Notebook: a 78-residue minibinder against a bacterial rhodanese domain-containing protein

Target, rhodanese domain-containing protein (bacterial; the chain may be one domain of it): MKQLSPEELKQWMDSGKEFQLLDVREQWEYDLCKIGNATLSPLGTLQVKPPELDKEKPVIVYCHHGRRSAMGCTILSTLGFKNLYNLTGGIDAYSDQIDSTIEKY
Starting minibinder: MEINFWKSGNFLKGLAANDDGNIFAFALELDDDDTKKKIEKLVEKAAKRFGIDAEELEKEMEEFLESDEDEALEEIDE

The predicted pose of the binder on its target:
């Protein structure tokens, strides 16, 4: 996996780069806030119910602080995903650095 | 081996991944009078499946539950 900073993610969004955004938090966290149009796939069920994403295109995986999503990248790699990025500091860092409208918790 | 803990409502949830690609997920309801007994049984099962020290895993779980953090990543040797 590769690390991606919140600023780099903003740059990807601004440039129109093609990527897929995966949230591995729990449903209640996703209902509270999320980054963009991220697909939700909670870490605990990730292997049993893998996301329907393109395994060859970039997937940016995030959670609250970046710890669950690091493990999520490991799991996705065993499922054949080739181009994985971990959002450093998760949505918490993203809300601090990029989008203050995202509710912190 | 790595074990990731996180809180979800009244649940302590976790997922263990070893170097061989084996994945074990667990969930434990915390608002129960027999939570300690449930923890003991859970860590014993994890130790049997992954060969980790049950006392060390239980200690890490208890430390996590006493913290203000909502998730943690632990690397368990042995």

Every structure and every change in binding recorded here was computed by a structure prediction model; nothing was measured at the bench.

Trial 1. N4I + G9V. Following these swaps, the complex with the target was predicted to be more stable, and the variant became the current lead. N4, on strand 1 of the binder, had rested against the target's R68 and M71; I4 kept both and added R67. In the loop after that strand, V9 made the same slight contact with the target's W28 as G9 had. Two hydrogen bonds were lost elsewhere, D70 to the target's H65 and E71 to the backbone of R68. A nonpolar side chain probably suits M71 better than a polar one, though G9V may have contributed.

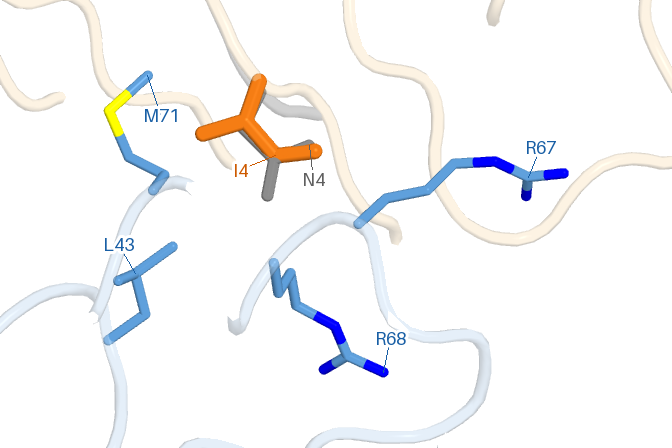
Close-up of N4I, with the old side chain in gray, the new one in orange and the target's L43, R67, R68 and M71 in blue. These views use one predicted model apiece and draw its polar contacts as dashes; the discussion ignores those that don't recur across predictions.

Trial 2. S8Y + A17M + E71R + A72Q. For this variant, binding to the target was predicted to deteriorate badly, and the current lead stayed. In the lead, S8 on strand 1 hydrogen-bonded to the target's E26 and W28, while A17 on strand 2 and A72 on strand 4 made only slight contacts, with M71 and R67. E71, also on strand 4, formed a salt bridge with R68 and hydrogen bonds around H65 and R67. The model gave no dependable placement for the variant, so its new contacts could not be read. E71R puts a positive charge where the target already has two arginines, a likely source of repulsion, but the four swaps were not separated.

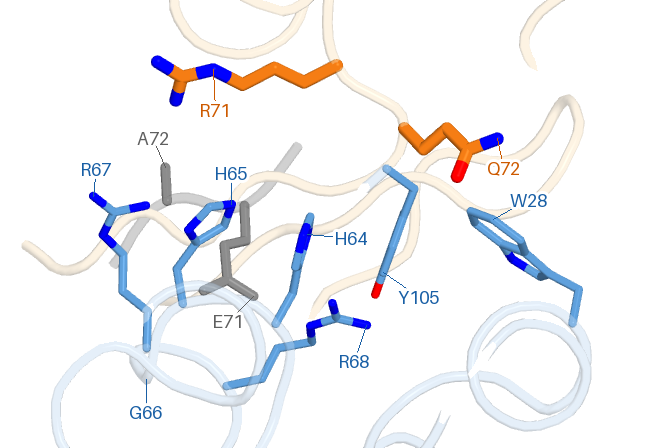
Close-up of E71R and A72Q, laid onto the earlier design's pose, with the target's W28, H64, H65, G66, R67, R68 and Y105.

Trial 3. K13S + I23L. Binding was assessed for this variant, and it was predicted to bind the target far less strongly than the current lead, which was kept. K13, on strand 2, had formed a salt bridge with the target's E26; S13 held no steady contact. I23, on strand 3, had sat against Q47 and I75; L23 kept only Q47. Serine carries no charge to pair with E26, which may explain part of the drop. The share due to I23L is unknown.

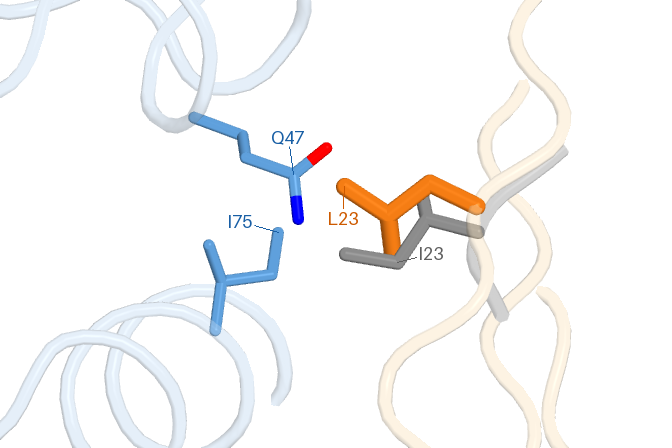
Close-up of I23L, with the target's Q47 and I75.

Trial 4. D70N + E71F. Together these swaps appeared, in the model, to impair binding to the target severely, so the current lead stood. D70, in the loop before strand 4, hydrogen-bonded to the target's H64, although it also lay near the like-charged E29. E71 next to it had its salt bridge with R68 and its hydrogen bonds at H65 and R67. No reliable pose came back for the variant. Both swaps remove a negative charge facing a positively charged patch, which is the likeliest reason, but either one could dominate.

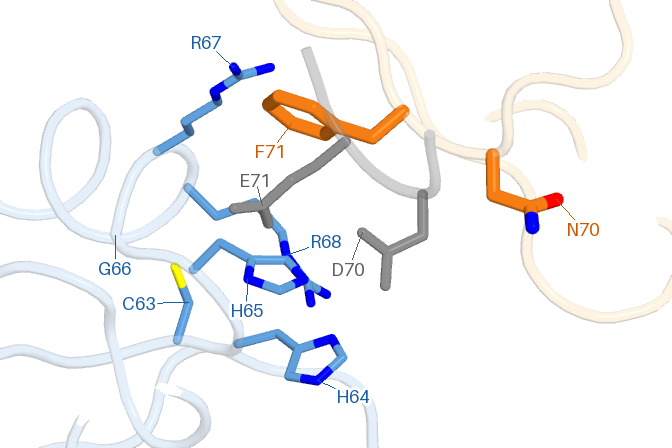
Close-up of E71F and D70N, with the target's C63, H64, H65, G66, R67 and R68.

Trial 5. V9A + I23E. For this variant, predicted affinity for the target fell relative to the current lead, a plain loss rather than a collapse, and the swaps were dropped. A9 gave up the slight contact that V9 had made with the target's W28. E23 stayed against Q47 but no longer met I75, which I23 had covered. A charged side chain is a poor partner for an isoleucine, so I23E probably mattered, though V9A was not tested apart.

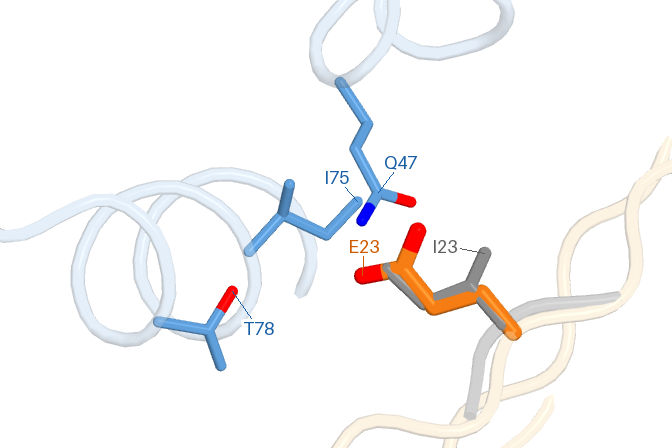
Close-up of I23E, with the target's Q47, I75 and T78.

Trial 6. L15V + E71D. Following these swaps, the complex was predicted to be more stable, and the variant became the current lead. On strand 2, L15 had met the target's M71 and I75; V15 met L43 and M71. On strand 4, D71 gave up E71's hydrogen bonds and its contact with H65, but formed salt bridges with both R67 and R68, where E71 had bridged only R68. Nearby, K13 now lay against E26, A17 against M71, and D70 regained a hydrogen bond to H65. The second charge pair may account for some of the gain; L15V cannot be credited or dismissed separately.

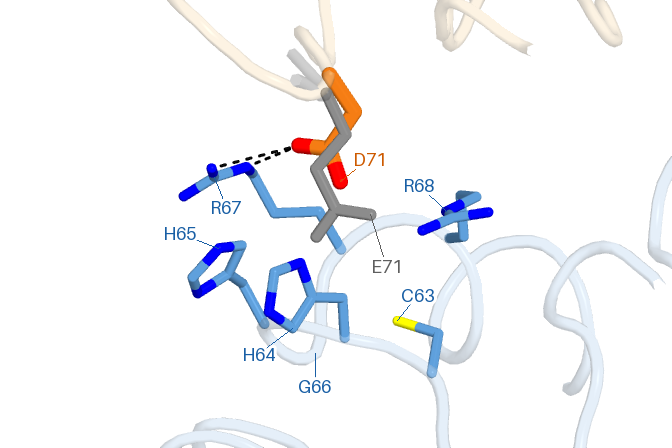
Close-up of E71D, with the target's C63, H64, H65, G66, R67 and R68.

Trial 7. I3E + I23A. For this variant, binding to the target was predicted to deteriorate badly, and the current lead was retained. I3, on strand 1, had only grazed the target's M71, while I23 covered Q47 and I75. The variant had no trustworthy pose. Alanine is much smaller than isoleucine and would probably leave I75 less covered, but I3E also introduced a charge near a nonpolar residue, and the two effects cannot be divided.

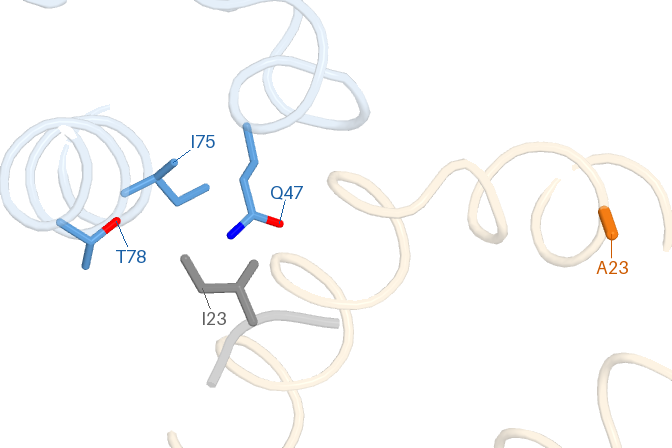
Close-up of I23A, laid onto the earlier design's pose, with the target's Q47, I75 and T78.

Trial 8. V9K + D20K + A27S + T35V. Binding was assessed for this variant, and it was predicted to bind the target more strongly than the current lead, so it took over that place. K9 lay firmly against the target's W28, which V9 had only grazed. The other three positions, in a loop, on strand 3 and in helix 1, had no steady contact with the target before or after. The longer K9 side chain probably covers the tryptophan better; whether the remote swaps helped cannot be told from the contacts.

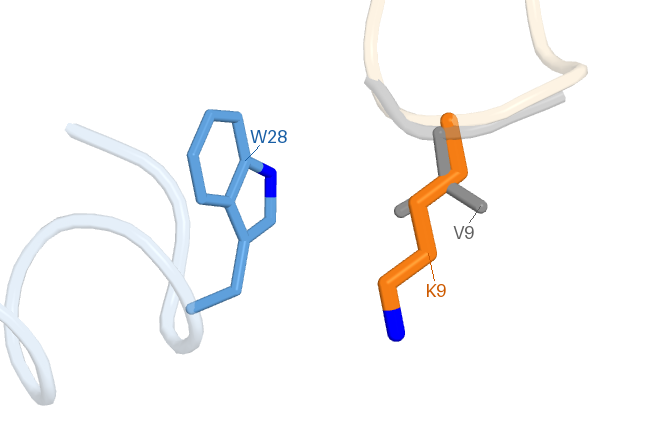
Close-up of V9K, with the target's W28.

Trial 9. K13H + V15D + A17P + E69D. These swaps appeared, in the model, to impair binding to the target severely, and the current lead held. Three of them fell on strand 2, where K13 bridged the target's E26, V15 met L43 and M71, and A17 met M71. E69, in the loop before strand 4, only grazed R67, and E69D kept its charge. The pose was too uncertain to read. V15D sets a charge against nonpolar residues, a plausible cause among several.

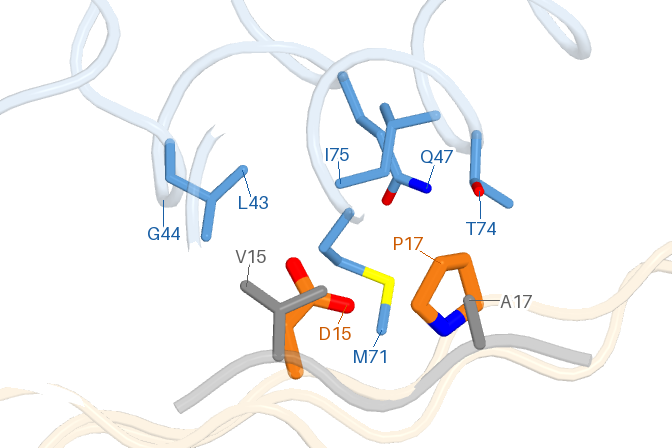
Close-up of V15D and A17P, with the target's L43, G44, Q47, M71, T74 and I75.

Trial 10. A17L + E66K. For this variant, predicted affinity for the target fell relative to the current lead, plainly but not drastically, and the swaps were dropped. L17 kept A17's contact with the target's M71 and added T74. Position 66, in helix 2, had no steady contact with the target in either version. The contacts therefore do not explain the loss; a larger side chain touching more of the target was not enough.

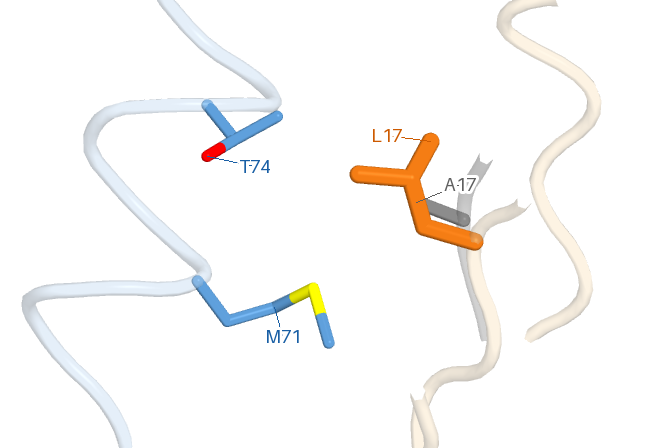
Close-up of A17L, with the target's M71 and T74.

Trial 11. I3F + I23L. Following these swaps, the complex was predicted to be much less stable, and the current lead stayed. F3 grazed the target's M71 just as I3 had, and L23 still covered both Q47 and I75. D71 gained contact with R68, while A17 lost M71. These small shifts do not account for so large a drop. I23L had now appeared in two poor variants, each time with a partner swap.

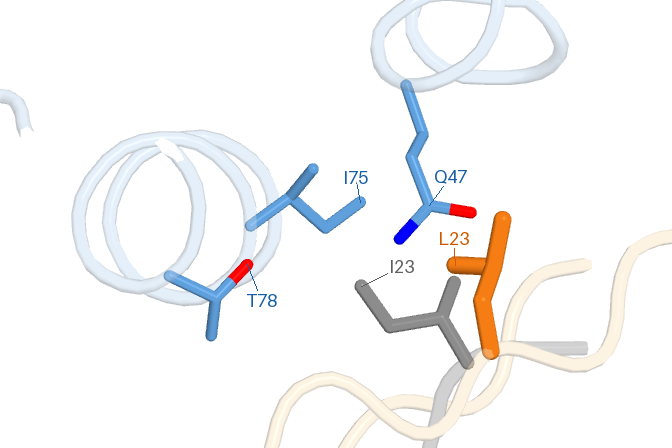
Close-up of I23L, with the target's Q47, I75 and T78.

Trial 12. K13G + V15I. For this variant, binding to the target was predicted to deteriorate badly, leaving the current lead in place. K13 had bridged the target's E26, and V15 had rested on L43 and M71. No dependable pose was returned. Glycine has no side chain with which to answer E26's charge, which probably hurt. V15I is a milder change, one nonpolar side chain for a slightly larger one, but it was not cleared of blame.

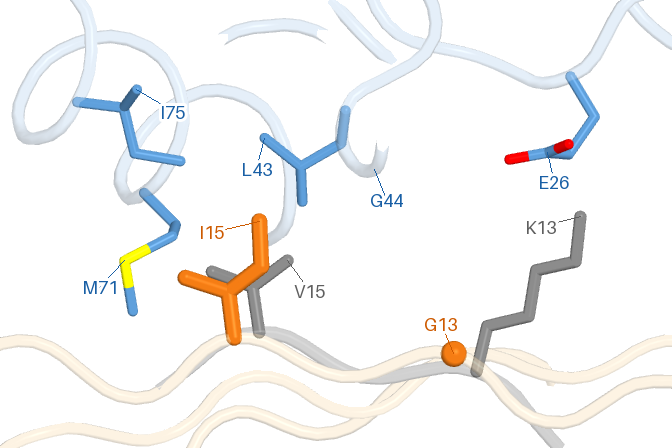
Close-up of V15I and K13G, with the target's E26, L43, G44, M71 and I75.

Trial 13. S8N + A17L + D71N + L73M. Binding was assessed for this variant, and it was predicted to bind the target far less strongly than the current lead, which was kept. N8 lay against the target's W28 but lost S8's hydrogen bonds and its contact with E26. L17 met T74 instead of M71. N71 merely grazed H65 and R67, without D71's salt bridges, while M73 pressed on R67 more firmly than L73 had. A25 gained G44, but W6 lost G44, K9 lost W28 and D70 lost its hydrogen bond to H65. The missing charge at position 71 is one likely contributor among four swaps.

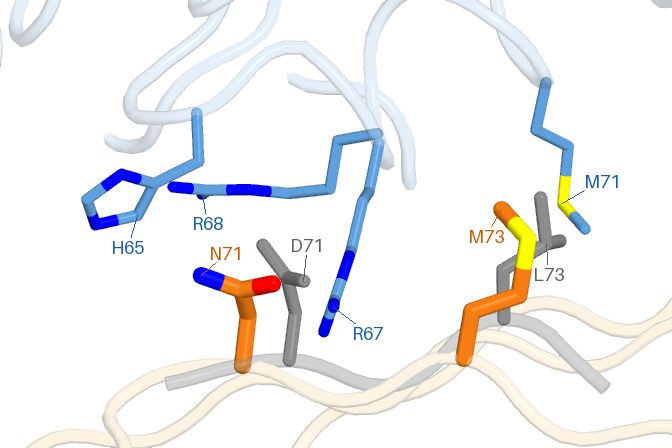
Close-up of D71N and L73M, with the target's H65, R67, R68 and M71.

Trial 14. I3M + V15L. Together these swaps appeared, in the model, to impair binding to the target severely, so the current lead stood. M3 grazed the target's M71, as I3 had. L15 kept L43 and M71 and added I75, while A17 lost M71. On contacts alone this looks nearly even, so the size of the drop remains unexplained.

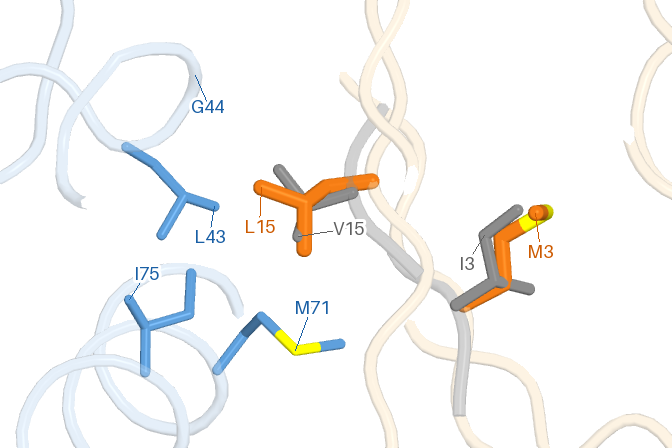
Close-up of V15L and I3M, with the target's L43, G44, M71 and I75.

Trial 15. E2R + I23T + D71S + L73A. For this variant, predicted affinity for the target fell far below that of the current lead, which remained. R2 grazed the target's M71 and T74, where E2 had grazed M71 alone. T23 hydrogen-bonded to Q47 but lost I75. S71 kept only a hydrogen bond from its own backbone to R67, and A73 lost L73's slight contacts with R67 and M71. W6 also lost G44, S8 its hydrogen bond to E26, and A17 its contact with M71. Uncharged S71 cannot pair with the arginines, probably part of the cost.

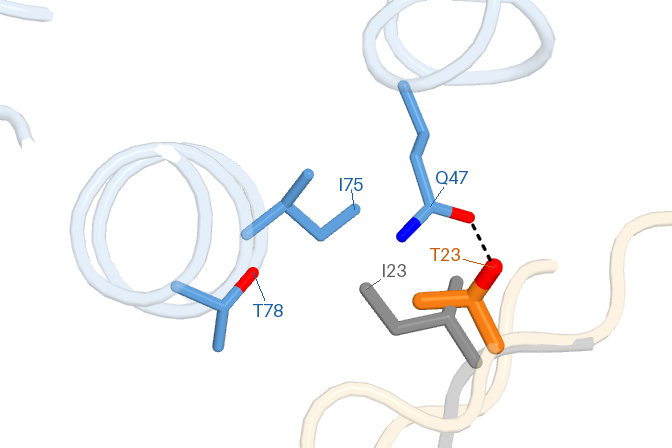
Close-up of I23T, with the target's Q47, I75 and T78.

Trial 16. W6R + V15L. Following these swaps, the complex was predicted to be much less stable, and the current lead stayed. W6, on strand 1, had touched the target's E26, L43, G44 and R68, with a hydrogen bond to E26. No reliable pose came back. W6R trades a broad aromatic side chain for a positive charge near R68, a likely problem, though V15L came with it.

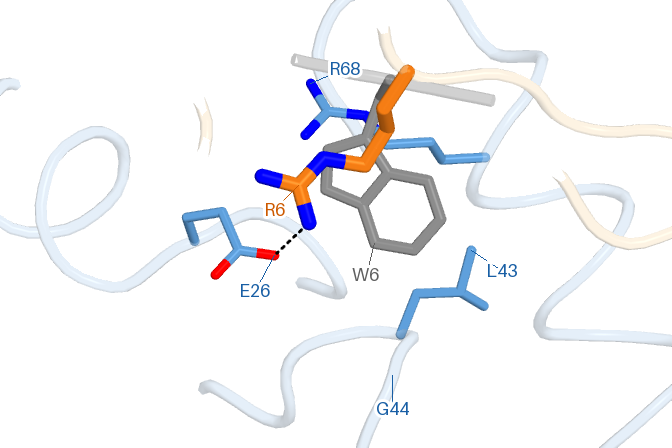
Close-up of W6R, with the target's E26, L43, G44 and R68.

Trial 17. E2D + K13I + D70N + D71N. For this variant, binding to the target was predicted to deteriorate badly, and the current lead was unchanged. K13 had bridged the target's E26, D70 had hydrogen-bonded to H64 and H65, and D71 had bridged R67 and R68; E2 only grazed M71. The pose could not be trusted. Three swaps removed charges that faced opposite charges or histidines, which probably weakened the complex, while E2D kept its charge.

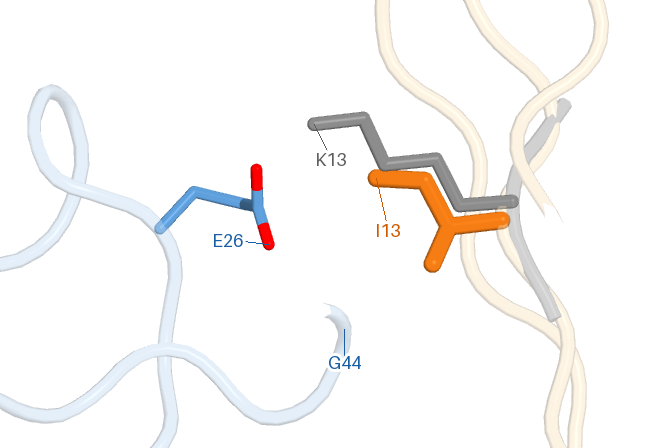
Close-up of K13I, laid onto the earlier design's pose, with the target's E26 and G44.

The best design overall was the variant from trial 8, carrying the swaps of trials 1, 6 and 8. It was predicted to bind far better than the starting design, with a confident modelled interface.

Final minibinder: MEIIFWKSKNFLKGVAANDKGNIFAFSLELDDDDVKKKIEKLVEKAAKRFGIDAEELEKEMEEFLESDEDDALEEIDE

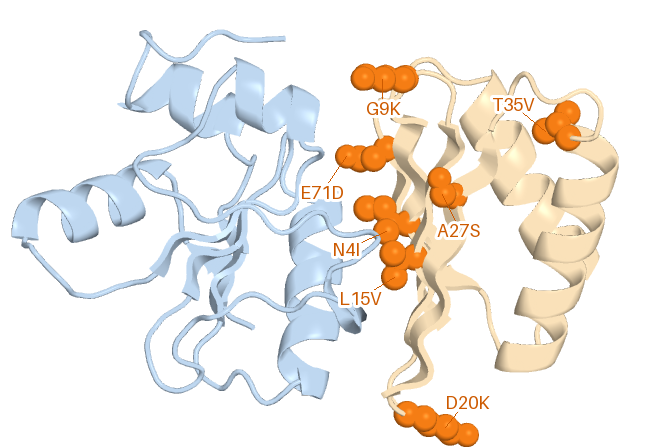
The whole final complex, target in pale blue and binder in pale orange, with the side chains that differ from the start as orange spheres.

What this target wants from a binder, as far as the predictions go, is charge at the edges and compact nonpolar side chains between. They favor an acid at position 71 facing the target's R67 and R68: aspartate came in with a gain, while arginine, phenylalanine, asparagine and serine all sat in much weaker variants. They favor D70 beside H64 and H65, and K13 opposite E26, since every replacement tried at either position came with a large loss. They also favor W6 over L43, G44 and R68, S8 at E26 and W28, and K9 against W28. In the middle, I4 serves R67, R68 and M71, V15 serves L43 and M71, A17 serves M71, and I23 serves Q47 and I75. The things to avoid are uncharged or wrongly charged side chains opposite E26 or the arginines, charge against the nonpolar patch, and the assumption that more contact means better binding, since larger side chains at 15 and 17 gained contacts in variants that still fell. Nearly all of these swaps were tried in company, so each lesson is a lean rather than a proof.